User: The target is a DUF503 domain-containing protein.

Target sequence: MVIGVLQVELVVDGSTSLKDKRRVVKSLKDRLHREHQVSVAEVGMQDSMTTAVLGIVMAASDVKYAQGAMDKLVDKIMAGRGYYVQDHNLELLTGQ

Starting minibinder: SLLEAIRGFIEVLESDIKNPTKKKVRQAHRAAVFSVHALKDAGGDEEREMMHELLATLRELRKAAEAAGLGEEAALIKQVEEVLEEILS

Predicted complex (target, then binder):
């Protein structure tokens, strides 16, 4: 069992309210959930009007598959519109 | 599924308890923060039961980290325990 954990810090373009930010973040979460076999949650900066931290997790049986799938996910998130990625951190947890 | 992923994470935590390092405890902290938010958002009975299991395991990790001289890292784990305790109260 391999657990891929991706944390992404997003800055929402032109956001002037929590509602503006939440709309963009929700759209991204819904898209990631539909197009990938991942779990997504907002894990930080919930009170910021412009910045959000998303956590994305997947379970896989193979490290190389998990690494490749998570790399593609990062590329997809980086290519998205309405926000920019300020930072990201990807980790694979294997229990050893 | 979410529960399957978090069960796998708990297994990783059990391994980290045996030989905690600064890197492993900091990684565990980030994954624990995700797990708490995801379980809370899902909101079901099974998710709440998983929160209890996660809390018990995090308490063990914190104690192991303290014993290993990783006080700053143990404080990070304590913060997640407090969030879980608030949710479960």
């Amino acid at each position: 069992m391999v657990i891929g954990v991706l944390q992404v810090e997003l800055v929402v373009d032109g956001s002037t309210s929590l509602k503006d930010k939440r709309r963009v973040v929700k759209s991204l979460k819904d898209r990631l959930h539909r197009e990938h076999q991942v779990s997504v949650a907002e894990v930080g900066m919930q009170d910021s009007m412009t910045t959000a931290v998303l956590g994305i997790v997947m379970a896989a049986s193979d490290v190389k598959y998990a690494q490749g799938a998570m790399d593609k996910l990062v590329d997809k998130i980086m290519a998205g519109r309405g926000y920019y990625v300020q930072d990201h951190n990807l980790e694979l947890l294997t229990g050893q | 599924s979410l529960l399957e992923a978090i069960r796998g994470f708990i297994e990783v935590l059990e391994s980290d308890i045996k030989n905690p390092t600064k890197k492993k405890v900091r990684q565990a902290h980030r994954a624990a923060v995700f797990s708490v938010h995801a379980l809370k958002d899902a909101g079901g009975d099974e998710e709440r039961e998983m929160m209890h299991e996660l809390l018990a395991t995090l308490r063990e990790l914190r104690k192991a980290a303290e014993a290993a001289g990783l006080g700053e890292e143990a404080a990070l784990i304590k913060q997640v325990e407090e969030v879980l305790e608030e949710i479960l109260s």

Model: All structures and binding changes here are computed predictions, unconfirmed by measurement.

User: What does glutamine in place of the binder's Phe34 do?

Model: It ranks worse than the starting design, our reference. Helix 2 trades an aromatic ring for a polar amide, but neither design is placed reliably on the target, so contacts cannot explain the result.

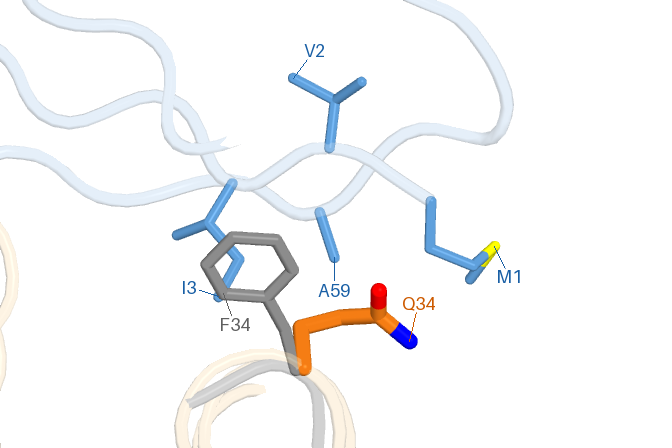
Glutamine (orange) in place of Phe34 (gray), with the old binder overlaid on the new pose and target Met1, Val2, Ile3 and Ala59 in blue. These views use one predicted model apiece and draw its polar contacts as dashes; the text counts only contacts that most of the models share.

User: And lysine in place of Arg30?

Model: Predicted affinity decreases. This helix 2 swap keeps the positive charge, and the binding arrangement remains too uncertain to interpret.

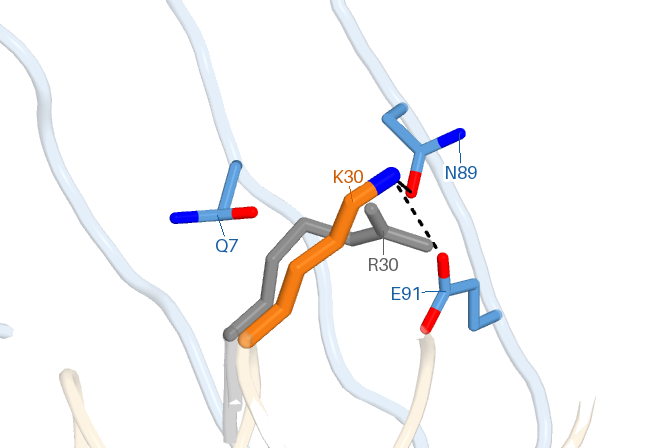
Lysine in place of Arg30, with target Gln7, Asn89 and Glu91.

User: What about glutamate in place of Gly8?

Model: That scores below the reference. Helix 1 gains an acidic side chain, still without a dependable pose.

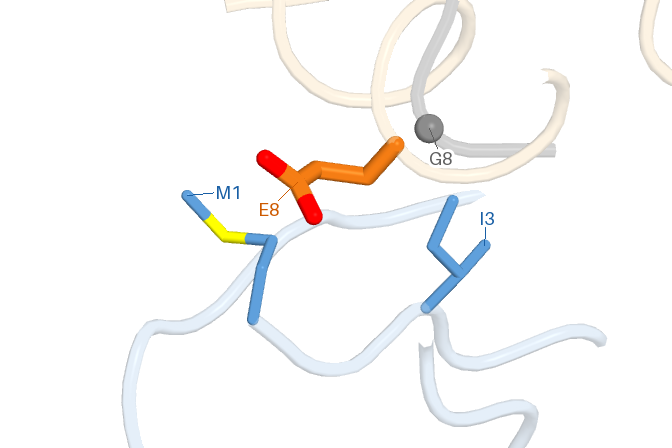
Glutamate in place of Gly8, with target Met1 and Ile3.

User: Methionine in place of Phe34?

Model: The modelled interaction gets weaker. Methionine is hydrophobic but more flexible than phenylalanine, and the binder's placement stays unresolved.

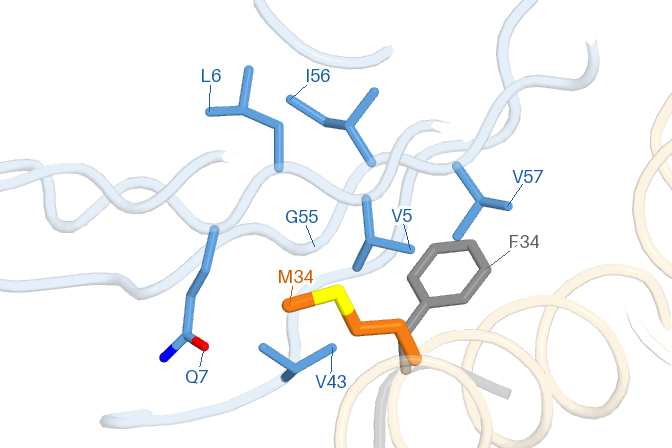
Methionine in place of Phe34, with target residues including Val5, Val43 and Val57.

User: Phenylalanine in place of Ser35?

Model: This step ranks far better and becomes the reference. The binder now has a credible pose, with Phe35 on helix 2 just grazing target Val57. A nonpolar ring plausibly suits that strand surface better than a hydroxyl, though so light a contact hardly explains the whole gain.

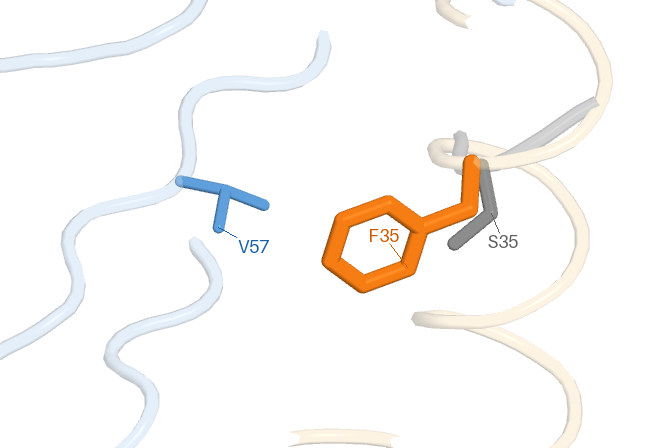
Phenylalanine in place of Ser35, with target Val57.

User: How does tyrosine in place of Ala5 fare?

Model: It scores below the reference. On helix 1, alanine only brushes target Ile3, Val57 and Ala59. Tyrosine lies against Val38, Ser39, Val57, Met58 and Ala59 and hydrogen-bonds to the Gln37 backbone. Despite the added contacts, its bulk may disturb how the helices settle.

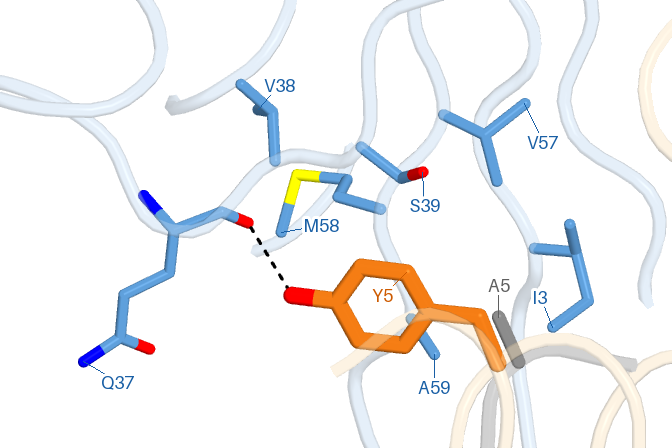
Tyrosine in place of Ala5, with target residues including Gln37, Ser39, Val57 and Ala59.

User: Arginine in place of His37?

Model: The design ranks worse. Either side chain on helix 2 rests against target Val43, and binder Lys24 gains packing with target Gln96, so the contacts offer no clear cause.

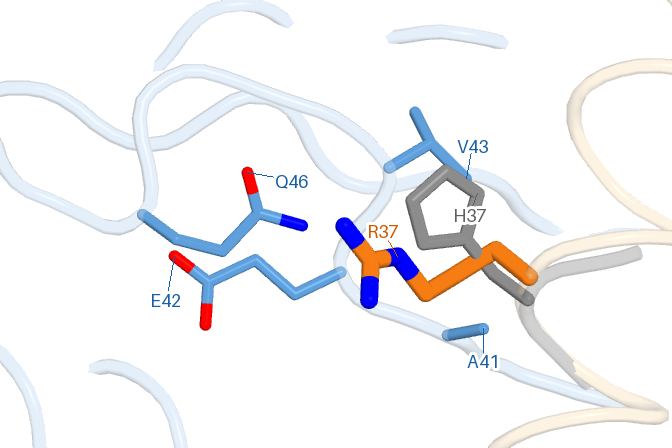
Arginine in place of His37, with target Ala41, Glu42, Val43 and Gln46.

User: What happens with isoleucine in place of Leu2?

Model: Predicted affinity decreases sharply. Both residues only skim target Ser39 from helix 1, but binder Phe34 loses its packing against target Val43. Branching nearer the backbone may shift the fit elsewhere.

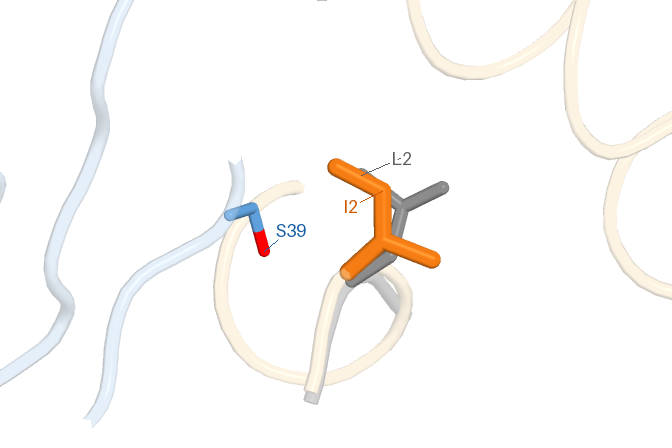
Isoleucine in place of Leu2, with target Ser39.

User: Tryptophan in place of Gln27?

Model: It ranks far worse. Gln27, on helix 2, sits against target Glu91 and Leu93, whereas the tryptophan design has no reliable pose. The large ring may not fit against this strand.

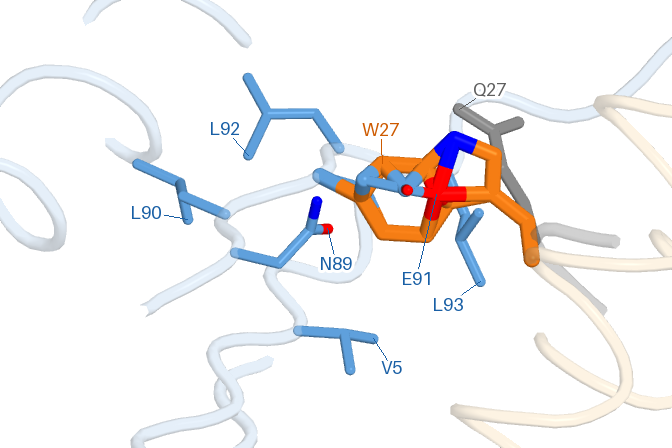
Tryptophan in place of Gln27, with target residues including Val5, Glu91 and Leu93.

User: Threonine in place of Ser1?

Model: This swap scores below the reference. Both residues, at the binder's N-terminus, make only glancing contact with target Ser39, leaving the drop unexplained.

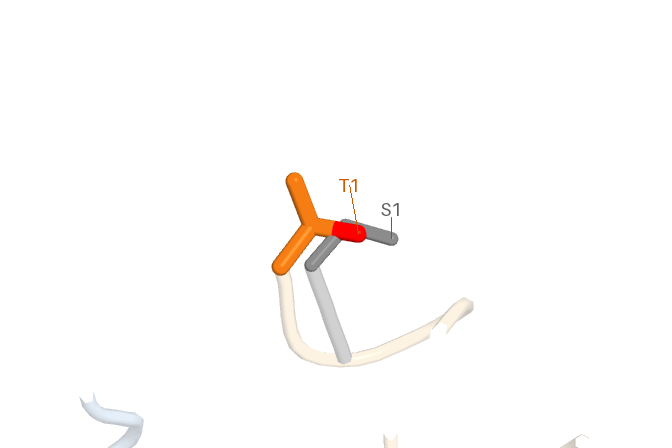
Threonine in place of Ser1, with no target residue near enough to draw.

User: And glutamine in place of Lys24?

Model: The modelled interaction weakens. Lysine on helix 2 scarcely reaches target Gln96, while glutamine hydrogen-bonds to its backbone. Losing a positive charge near the target's C-terminus may cost more than that bond returns.

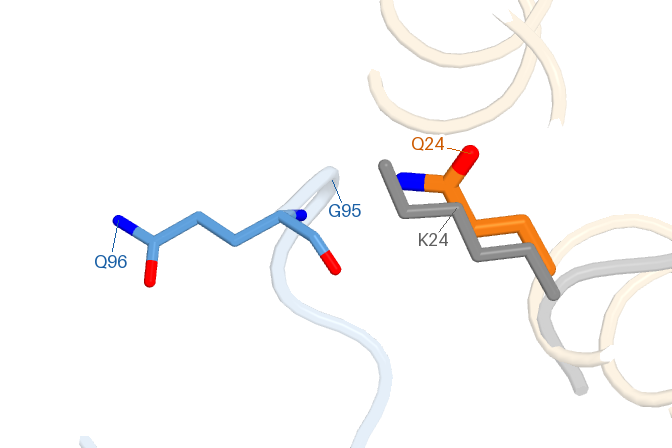
Glutamine in place of Lys24, with target Gly95 and Gln96.

User: Tryptophan in place of Ala38?

Model: That scores far below the reference. Alanine on helix 2 lightly touches target Ala41, and with tryptophan the pose becomes uncertain. There is probably too little room for so large a side chain.

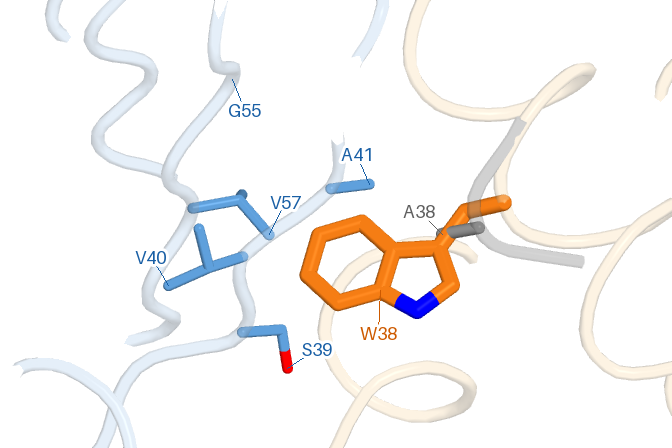
Tryptophan in place of Ala38, with target residues including Ser39, Ala41 and Val57.

User: How about arginine in place of Gln27?

Model: Predicted affinity decreases. Arginine keeps glutamine's packing against target Glu91 but loses Leu93, and no salt bridge appears despite the opposite charges. Together with the tryptophan result, this suggests the site prefers a more compact residue.

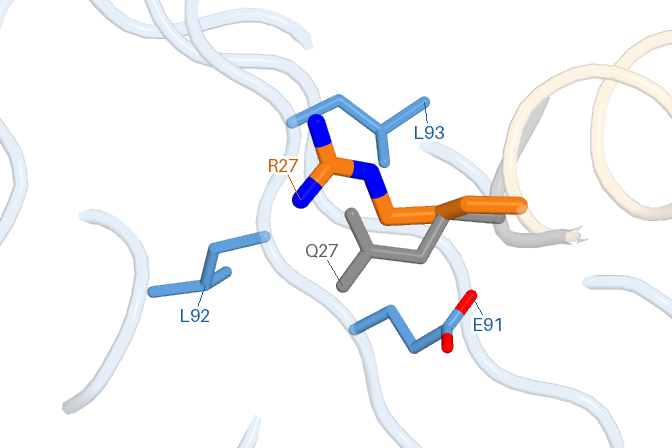
Arginine in place of Gln27, with target Glu91, Leu92 and Leu93.

User: Alanine in place of Ile6?

Model: It ranks better, so Ala6 joins Phe35 in the reference. Neither residue at this helix 1 position keeps a consistent contact with the target, but binder Lys24 now presses against target Gln96. The benefit may be indirect, through a small adjustment of the helices.

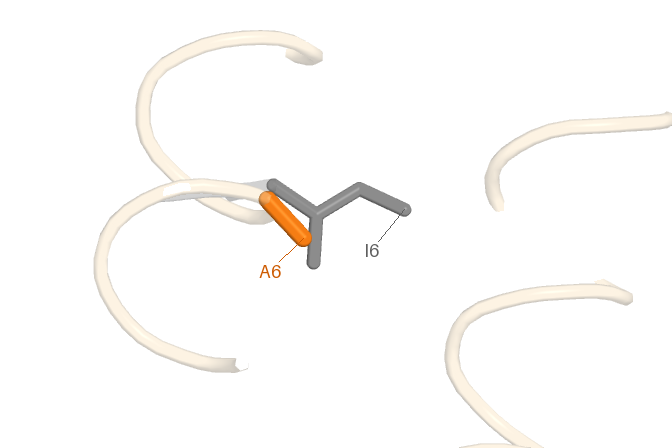
Alanine in place of Ile6, with no target residue near enough to draw.

User: On this reference, what does arginine in place of His37 do?

Model: Again it ranks worse. Arginine keeps histidine's packing with target Val43 and adds a hydrogen bond to that residue's backbone. The cost of restraining a long, flexible side chain might account for both results.

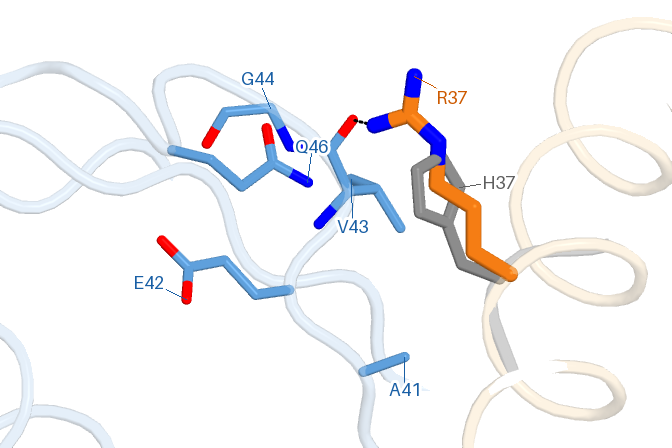
Arginine in place of His37, with target residues including Glu42, Val43 and Gly44.

User: Isoleucine in place of Phe34?

Model: The modelled interaction gets much stronger, and the swap is kept. Phenylalanine spreads over target Ser39, Val40, Ala41, Val43, Gly55 and Val57, while isoleucine covers only Val43, Gly55 and Val57. Elsewhere, binder Leu2 settles against target Ser39, binder Ala31 meets target Val5, and binder Gln27 hydrogen-bonds to target Glu91, although Lys24 loses its packing with target Gln96.

A compact, branched hydrophobe may let the helix seat better on the strands. Polar glutamine and flexible methionine lack that shape, though both were tried before Phe35 and Ala6 were present.

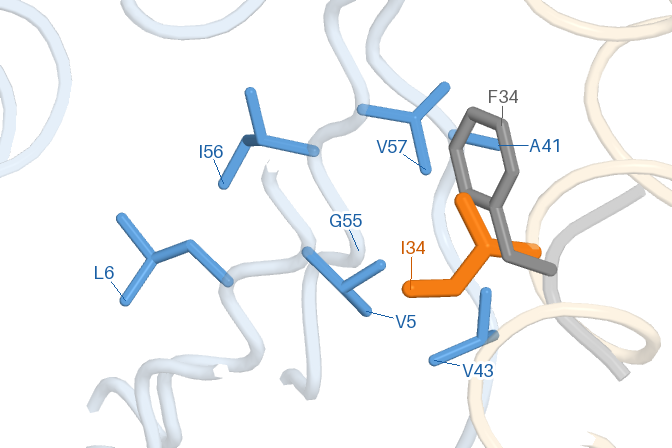
Isoleucine in place of Phe34, with target residues including Val5, Val43, Gly55 and Val57.

User: Which design is best overall?

Model: The one with alanine in place of Ile6, isoleucine in place of Phe34 and phenylalanine in place of Ser35. It ranks far better than the start and has a confidently predicted interface.

Its sequence: SLLEAARGFIEVLESDIKNPTKKKVRQAHRAAVIFVHALKDAGGDEEREMMHELLATLRELRKAAEAAGLGEEAALIKQVEEVLEEILS

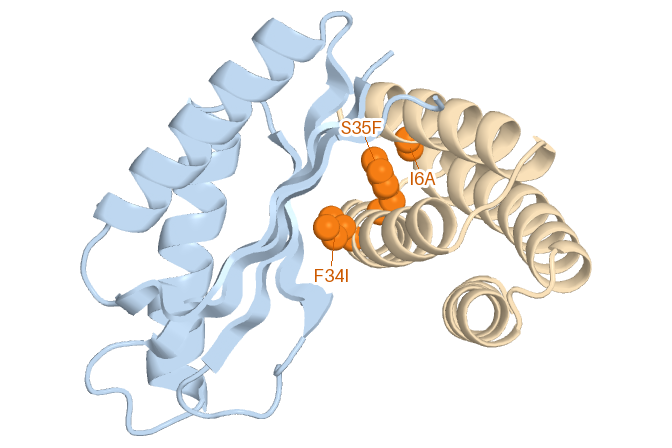
The final complex, with the target pale blue, the binder pale orange and the changed side chains as orange spheres.

User: What does this target want from a binder?

Model: The predictions favor a closely fitted hydrophobic face on helix 2 against the target's strands: small Ala31 on target Val5, branched Ile34 on Val43, Gly55 and Val57, and aromatic Phe35 on Ile3 and Val57. From helix 1, nonpolar Phe9 and Val12 cover target Leu93, and Leu2 meets target Ser39.

Polar residues flank this patch. Binder Gln27 hydrogen-bonds to target Glu91, and Arg30 forms a salt bridge with it. Binder Ser15, Lys24 and His37 hydrogen-bond to the target backbone at Gly95, Gln96 and Glu42, respectively. Off the interface, alanine is preferred to isoleucine at binder position 6.

The predictions disfavor large aromatics at binder positions 5, 27 and 38, arginine at 27 or 37, glutamine at 24, and even the conservative isoleucine at 2. They appear to reward the fit of the whole face over extra contacts from any one side chain.